Target, a DUF234 domain-containing protein from Campylobacter canadensis: MFTSNYTRFYFYFLKPNEKLILNDKERAFNKIINNFSEYLSFIYELVACEYAQNKFNIFNVSSIWGKDYECDIYYNNDDFCLLGEVKYKGKKICLKTLNELINKAKLLNLKVDYYLLFSNSGFSNNLLANKNNNVLCKDIFSFKEFL

Starting design, a 76-residue helical minibinder: SPGEYWARGMRVIRRRPRARTREEAEELAEEYRAVVREFLDYLESEEYKEEADDEDVAFGIILALLLLRAYITIFR

Structure prediction before any mutation:
Amino acid sequence: MFTSNYTRFYFYFLKPNEKLILNDKERAFNKIINNFSEYLSFIYELVACEYAQNKFNIFNVSSIWGKDYECDIYYNNDDFCLLGEVKYKGKKICLKTLNELINKAKLLNLKVDYYLLFSNSGFSNNLLANKNNNVLCKDIFSFKEFL
Amino acid sequence: SPGEYWARGMRVIRRRPRARTREEAEELAEEYRAVVREFLDYLESEEYKEEADDEDVAFGIILALLLLRAYITIFR
């Protein structure tokens, strides 16, 4: 699946735009953004789940949803539980977002070991000042931990 | 520029299927990781932040996400 998605992504977006991207970034940017902003949000979520898998040495981190809830990052077994949210676009992740995750954990009767907040737009100062030690605030640059 | 890092990453990706030994594949993986690390360092650098406008930053982040996706699926 990942290989197939990469191949499709490569042929539809990367290979046809290779010269354009190198020589005319504004035109390439507009062409890419017009057709795949939602795809980039999806990729950001996949990258966040891969960060979690590397950070905690686990597999099969994914989103979950039900009738009345949705979490972008989820993992749960007898030994370890993780919940998280991913934000590619928009405003900084704030303390309200963390509180909503904690409420979701209660609704799902989960004892969460770590919360992961993964944001391209950053984190509010209030969140950073008031979070517990088991709340991780990360972005794509945090991948340098593993390179 | 972000495009130069992209071109370097694509060059490694194109060579990966031609690796004949485990050692050759590991060398390509290390070369690719270096490109990704250097690109992420560049996007965080003060030089880039001082010169880049919002569109440049968005373009750089898009390319970084694409290179990270390729790392995860091909080289990790």
């Amino acid at each position: 699946m990942f290989t197939s998605n990469y191949t499709r992504f490569y042929f539809y977006f990367l290979k046809p735009n290779e010269k354009l991207i190198l020589n005319d970034k504004e035109r390439a940017f507009n062409k890419i953004i017009n057709n795949f902003s939602e795809y980039l949000s999806f990729i950001y979520e996949l990258v966040a789940c891969e960060y979690a898998q590397n950070k905690f040495n686990i597999f099969n981190v994914s989103s979950i949803w039900g009738k009345d809830y949705e979490c972008d990052i989820y993992y749960n077994n007898d030994d370890f539980c993780l919940l998280g949210e991913v934000k590619y676009k928009g405003k900084k992740i704030c303390l309200k977002t963390l509180n909503e995750l904690i409420n979701k954990a209660k609704l799902l009767n989960l004892k969460v070991d770590y919360y992961l907040l993964f944001s391209n737009s950053g984190f509010s100062n209030n969140l950073l000042a008031n979070k517990n030690n088991n709340v991780l605030c990360k972005d794509i640059f945090s991948f340098k931990e593993f390179l | 520029s972000p495009g130069e890092y992209w071109a370097r990453g694509m060059r490694v990706i194109r060579r990966r299927p031609r690796a004949r030994t485990r050692e050759e594949a590991e060398e390509l993986a290390e070369e690719y990781r270096a490109v990704v690390r250097e690109f992420l360092d560049y996007l965080e650098s003060e030089e880039y932040k001082e010169e880049a406008d919002d569109e440049d930053v968005a373009f750089g982040i898009i390319l970084a996400l694409l290179l990270l996706r390729a790392y995860i699926t091909i080289f990790r």

The site is mostly helical and nonpolar. Binder helix 4 runs along its middle, meeting target F29, L40, I43, Y44 and I140. Binder helix 1 lies against target Y6, Y10 and L14, while helix 2 covers the target's C-terminal F141, K144 and L147. Charged pairs surround this surface: binder R14 with target E18, binder D56 with target K25, binder R76 with target E50, and binder D41 and E44 with target K144.

All structures here are predictions, and each effect on binding is estimated by scoring the modelled interface, with nothing measured. Every design is made from and compared with the current lead, initially the starting design, and mutations always refer to the binder.

## Design 1: R69->Q

Binder R69, on helix 4, rests against target I43. Changing it to glutamine leaves predicted binding about the same. Q69 keeps that contact and adds a hydrogen bond to target Y39, while binder M10 loses touch with target Y10. The positive charge appears dispensable here, but the mutation is not carried forward.

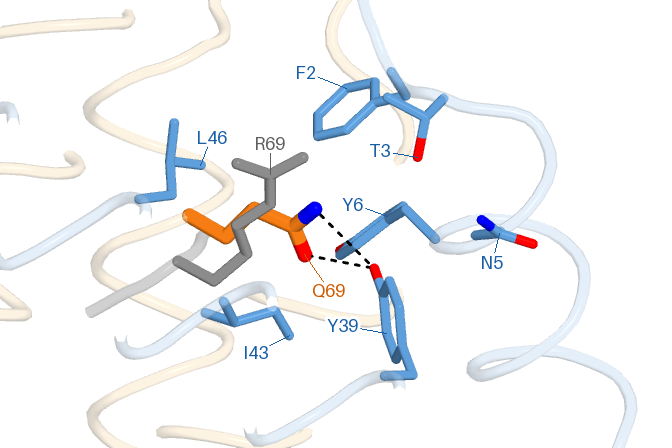
R69->Q, with the old side chain in gray, the new one in orange and target residues, including Y39, I43 and L46, in blue. Throughout, dashed lines are the polar contacts of just the one model drawn; the description keeps to bonds found in a majority of the models.

## Design 2: R33->W/R69->I

Two arginines become hydrophobic: R33 on helix 2, which touches target L147, and R69, beside target I43. The pair is predicted to be neutral, so the current lead stays. W33 reaches target F143 as well as L147, and I69 meets target Y6, I43, L46 and V47. Binder V36 and Y71 both lose target L147, however, which may offset the added packing.

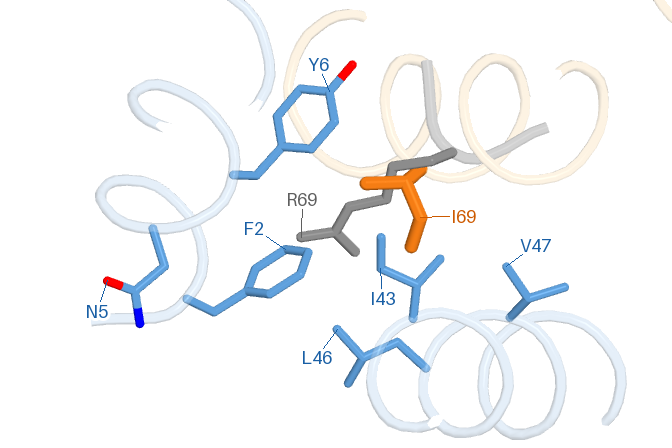
R69->I with target Y6, I43, L46 and V47.

## Design 3: L65->N

Binder L65 sits midway along helix 4, among target I43, Y44, Y88 and I140. Asparagine in its place brings a large predicted loss. The complex can no longer be modelled with confidence, so there are no new contacts to interpret. A short polar amide probably fills this hydrophobic pocket poorly and is costly to strip of water.

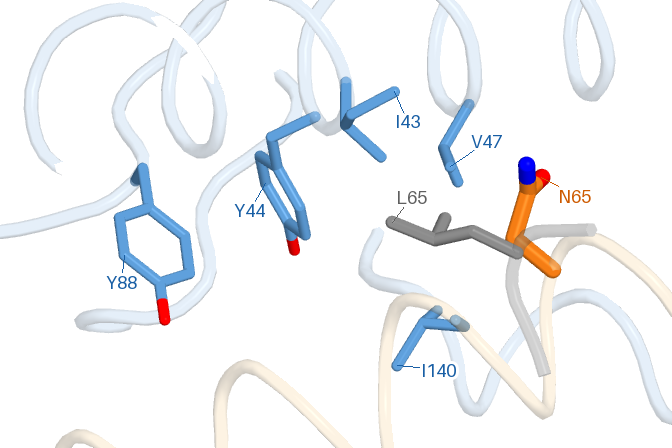
L65->N with target I43, Y44, V47, Y88 and I140.

## Design 4: F59->I/L65->Y

On helix 4, isoleucine replaces F59, which spans target I21, K25, A28 and F29, and tyrosine replaces L65 in the pocket by target I43 and Y44. Together they are predicted to diminish binding sharply. The binder shifts, putting I59 against target N5, Y6 and F9, and Y65 against target I43, L46 and V47. The salt bridge to target E18 breaks. The new shapes seem to fit the original seat badly, though neither mutation can be blamed alone.

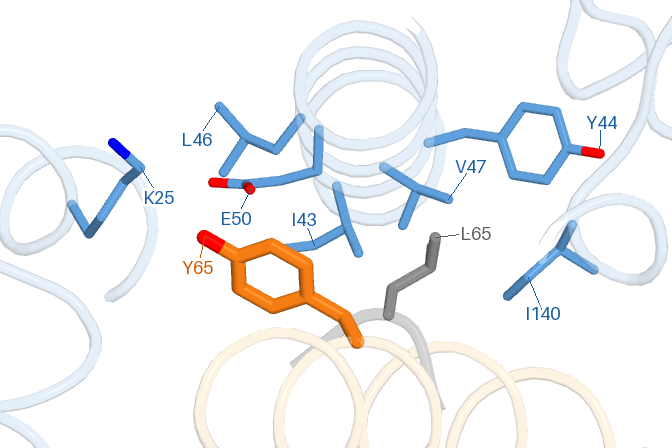
L65->Y with target I43, Y44, L46 and V47.

## Design 5: R76->S

Serine replaces the binder's terminal R76, which forms a salt bridge with target E50. Predicted binding hardly moves, and the current lead is kept. S76 finds no lasting partner, and binder W6 comes away from target L14. The bridge may be worth little because it lies at a chain end, where water can compete for both charges.

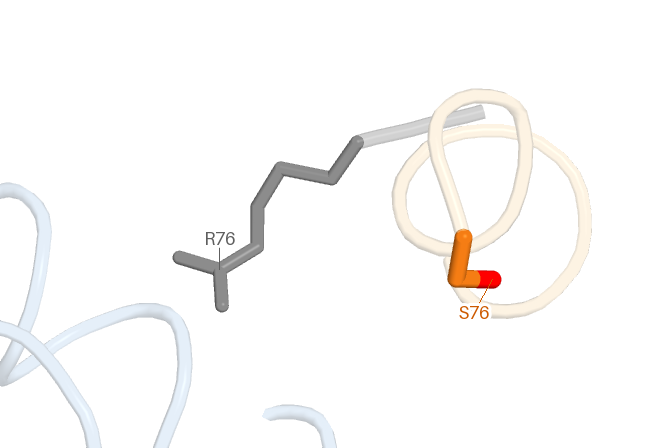
R76->S, with the old binder laid onto the new pose and no target residue near enough to draw.

## Design 6: L40->W/I74->M

Binder L40 on helix 2, which lies against target F141 and K144, becomes tryptophan, while I74 on helix 4, with no persistent target contact, becomes methionine. The result is a large predicted loss, and no reliable binding arrangement emerges. An indole ring may be too bulky for the leucine's space, but the two mutations are not tested separately.

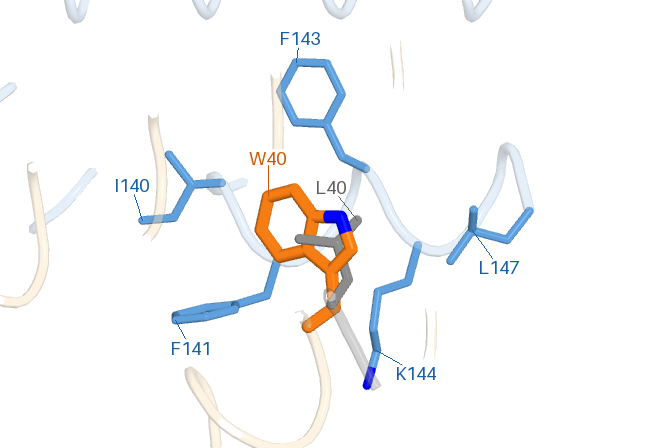
L40->W with target I140, F141, F143, K144 and L147.

## Design 7: E44->F/F59->D

Binder E44 on helix 2 touches target F141 and pairs with target K144, and binder F59 covers the patch around target I21 and F29. Making the first phenylalanine and the second aspartate is predicted to diminish binding greatly. The binder's placement becomes uncertain. One mutation removes a salt bridge and the other puts a charge on a largely nonpolar patch, so either or both could be responsible.

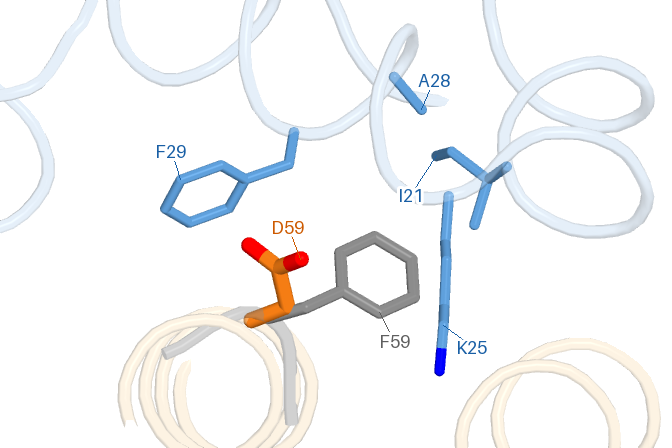
F59->D, with the variant laid onto the earlier design's pose beside target I21, K25, A28 and F29.

## Design 8: L68->Y

Tyrosine replaces L68, a helix 4 residue tucked against target I140 and F143. A large predicted loss follows. Y68 hydrogen bonds to target N54 and touches target F143, F146 and L147, but the binder moves, giving up contacts with target Y10, L14 and F141. The larger ring probably cannot fit without displacing the helices, a cost that the hydrogen bond does not repay.

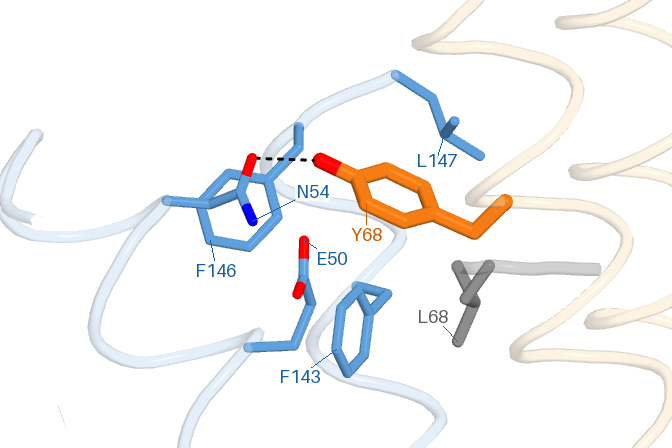
L68->Y near target N54, F143, F146 and L147, with the old binder laid onto the new pose.

## Design 9: L65->R

Binder L65, enclosed by target I43, Y44, Y88 and I140, becomes arginine. This is predicted to diminish binding. In a shifted complex, R65 lies along target L46 and V47 and pairs with target E50, while binder D56 loses its bridge to target K25. The charged group seems to favor an acidic partner over the hydrophobic pocket, pulling the binder out of register.

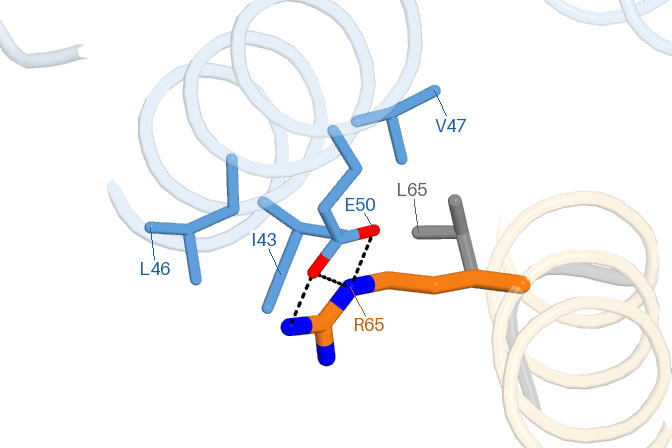
L65->R near target I43, L46, V47 and E50, with the old binder laid onto the new pose.

## Design 10: A58->L/I61->L

Two helix 4 residues become leucine: A58, which touches target F29, and I61, which touches target F141. The combination gives a predicted loss. L58 still meets only target F29, and L61 merely grazes target N120 and I140. Binder W6 and M10 also lose their hold on target L14 and Y10. Both positions remain hydrophobic, so side-chain shape is the likely problem at one or both.

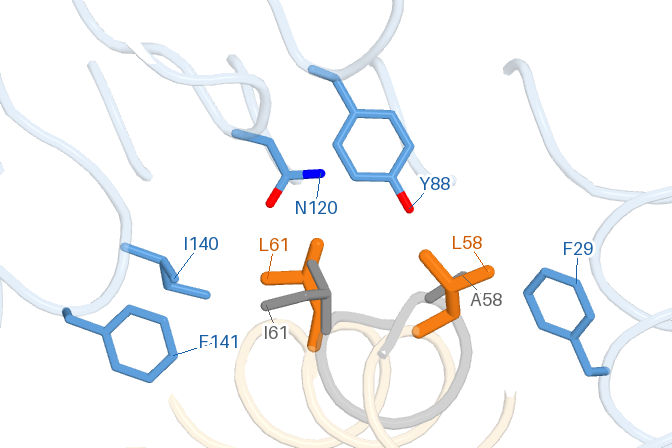
A58->L/I61->L with target F29, N120, I140 and F141.

## Design 11: E44->K

This mutation reverses the charge of binder E44, the neighbor of target F141 and salt-bridge partner of target K144. The predicted loss is large. K44 still touches target F141, but the bridge is gone, the binder shifts, and helix 1 loses contacts with target Y10, L14 and E18. Replacing an attraction with repulsion between lysines is a plausible cause.

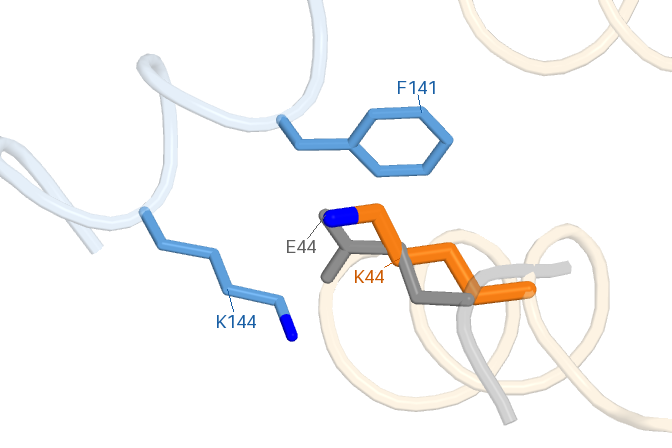
E44->K with target F141 and K144.

## Design 12: F59->L/I61->Q

Leucine replaces F59 on target I21, K25, A28 and F29, and glutamine replaces I61 beside target F141. There is no clear predicted gain or loss, and neither mutation is retained. L59 holds on to target K25 and F29, while Q61 brushes target N120, I140 and F141. Binder L65 picks up target V47, and binder I72 picks up target F143, which may compensate for the smaller footprint at position 59.

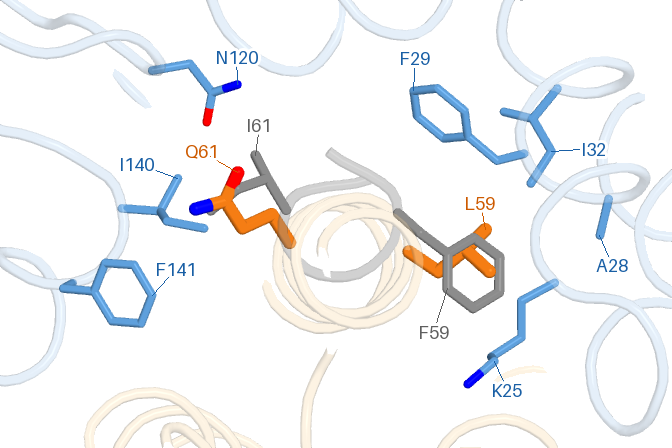
F59->L/I61->Q with target K25, F29, N120, I140 and F141.

## Design 13: A7->I/R76->T

Binder A7 on helix 1, which has no stable target contact, becomes isoleucine, and R76, paired with target E50, becomes threonine. These mutations are predicted to diminish binding. T76 hydrogen bonds to target E50 and I7 stays off the target, but the binder moves and sheds helix 1 contacts. Since serine is tolerated at 76, crowding within the binder by I7 is a reasonable but unproven explanation.

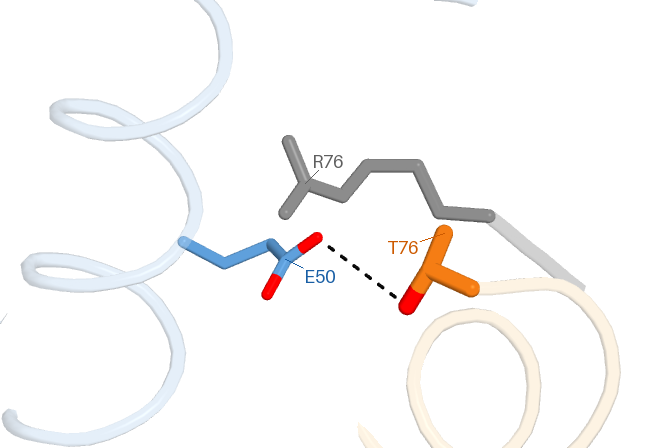
R76->T beside target E50, with the old binder laid onto the new pose.

## Design 14: R14->V/D56->E

Valine replaces R14 on helix 1, the partner of target E18, and glutamate replaces D56 on helix 4, the partner of target K25. The design shows a large predicted loss. Neither new residue keeps a steady contact, and the binder slips from its position. Losing both salt bridges may be the cause, though their shares are unknown. Keeping the negative charge at 56 does not preserve its pairing in this combination.

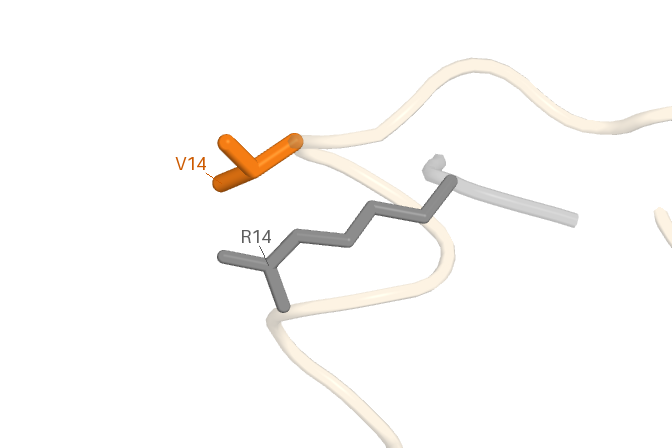
R14->V, with the old binder laid onto the new pose and no target residue within drawing range.

## Design 15: P17->E

Glutamate replaces P17, a helix 1 residue without a regular target contact. The mutation is predicted to boost binding, and this design becomes the current lead. E17 rests against target F2, and binder Y71 gains target F143. No new salt bridge appears, so the benefit may come from the added packing or from removing a proline, which lacks the backbone NH used in helical hydrogen bonds.

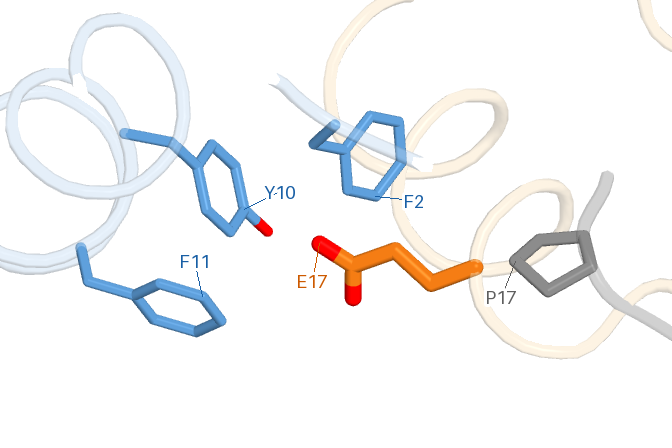
P17->E with target F2, Y10 and F11.

## Design 16: L63->D

In the current lead, which now carries E17, binder L63 on helix 4 touches target I21. Aspartate here produces a large predicted loss. D63 forms a salt bridge with target R8 in a rearranged complex, and helix 4 loses contacts with target L46, V47 and F143. The carboxylate probably suits the leucine's nonpolar surroundings poorly and finds a partner only at the expense of packing.

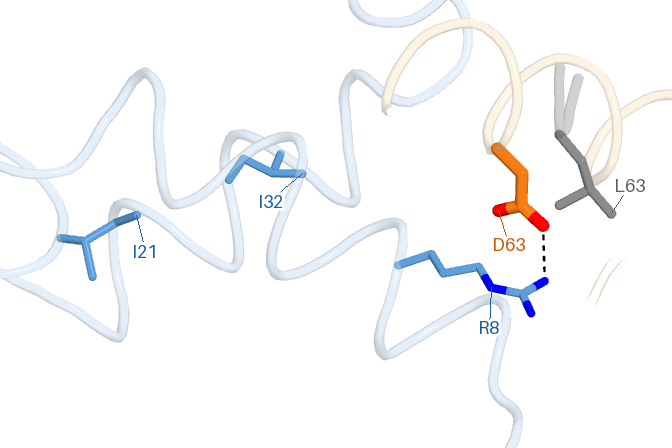
L63->D with target R8, I21 and I32.

## Design 17: A70->G

Binder A70 on helix 4 sits against target Y6. Trimming it to glycine has little predicted effect, and the current lead keeps alanine. G70 only skims target Y6, which suggests that the methyl group contributes little.

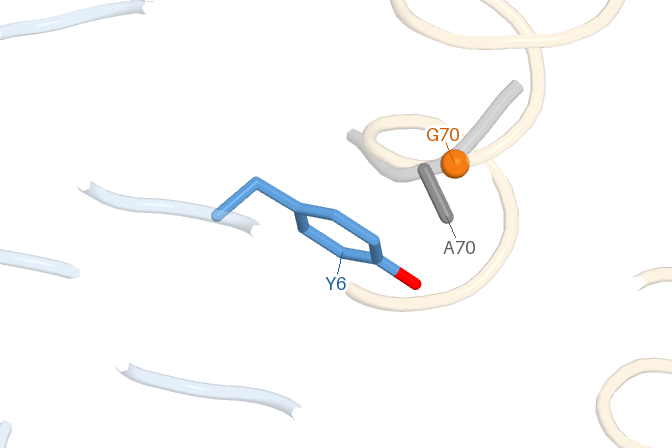
A70->G with target Y6.

## Design 18: I72->M

Methionine replaces I72, which meets target V47 and E50 near the end of helix 4. Predicted binding is essentially unchanged, so the mutation is left out. M72 keeps both neighbors and adds target L46, while binder L68 reaches target L147. The cost of ordering a more flexible side chain may cancel the extra contact.

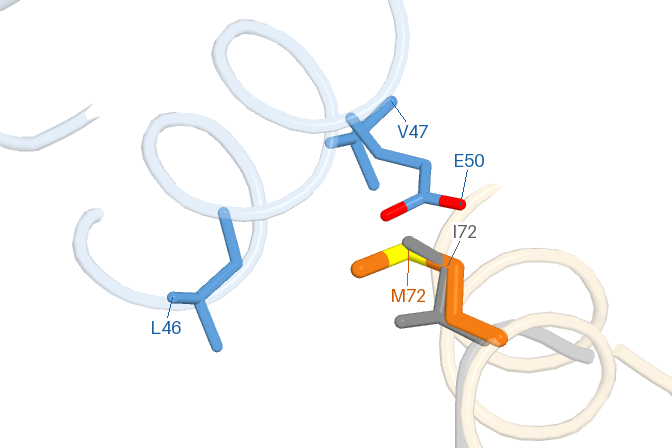
I72->M with target L46, V47 and E50.

## Design 19: W6->F/R69->K

In the current lead, W6 on helix 1 touches target L14 and I21, and R69 on helix 4 touches target I43 and L46. Changing them to phenylalanine and lysine yields a predicted gain, and both are carried forward. F6 keeps its neighbors and adds target E18, which binder M10 now reaches too. K69 has the same partners as the arginine. The smaller ring may let helix 1 settle closer, but neither mutation is isolated, so the credit belongs to the pair.

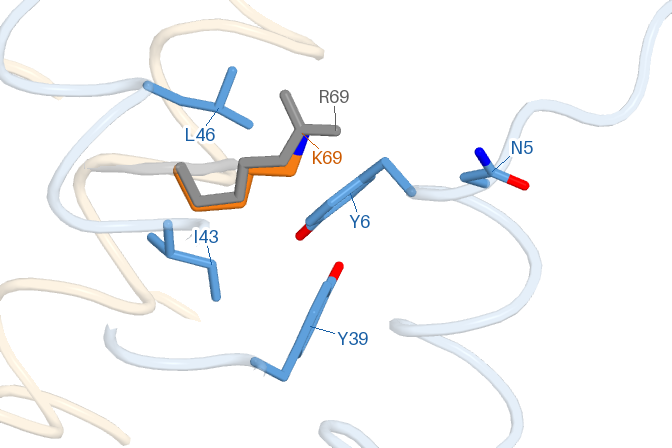
R69->K with target Y6, Y39, I43 and L46.

## What the target wants

The best design overall carries W6->F/P17->E/R69->K: SPGEYFARGMRVIRRRERARTREEAEELAEEYRAVVREFLDYLESEEYKEEADDEDVAFGIILALLLLKAYITIFR

It shows a large predicted gain over the starting design, and its interface is modelled with confidence. In this complex, binder E17 lies against target Y10 instead of F2.

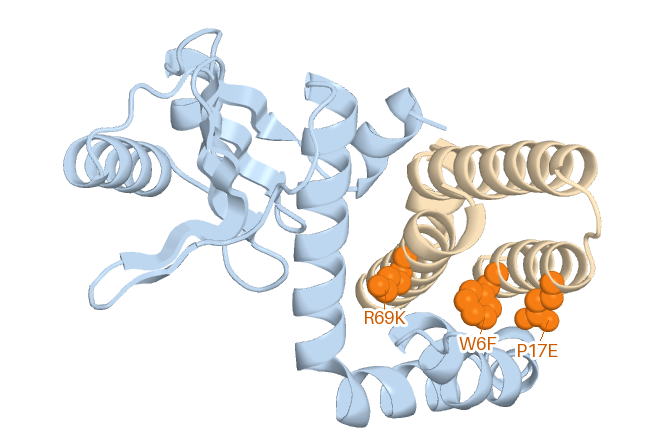
The whole final complex, with the target in pale blue, the binder in pale orange and the side chains of W6->F/P17->E/R69->K as orange spheres.

The predictions favor a closely fitted hydrophobic face on binder helix 4. Leucine suits position 63 against target I21, position 65 against target I43, Y44, V47 and I140, and position 68 against target V47, I140 and F143. Binder position 59 takes phenylalanine against target F29, with leucine tolerated in the pairing tried.

On the flanks, the models favor an acid at binder position 44, facing target K144. Binder L40, R14 and D56 are also worth preserving, although that evidence comes from double mutations. On helix 1, glutamate is preferred to proline at 17, and F6 does well together with K69 on helix 4. Binder positions 69, 70, 72 and 76 tolerate some change and are reasonable places to explore.

The predictions argue against polar or charged residues at binder positions 63 and 65, a positive charge at 44, and a bulky ring at 68, and possibly at 40 or 65. A new hydrogen bond or salt bridge is not expected to help if the binder has to leave its hydrophobic seat to make it.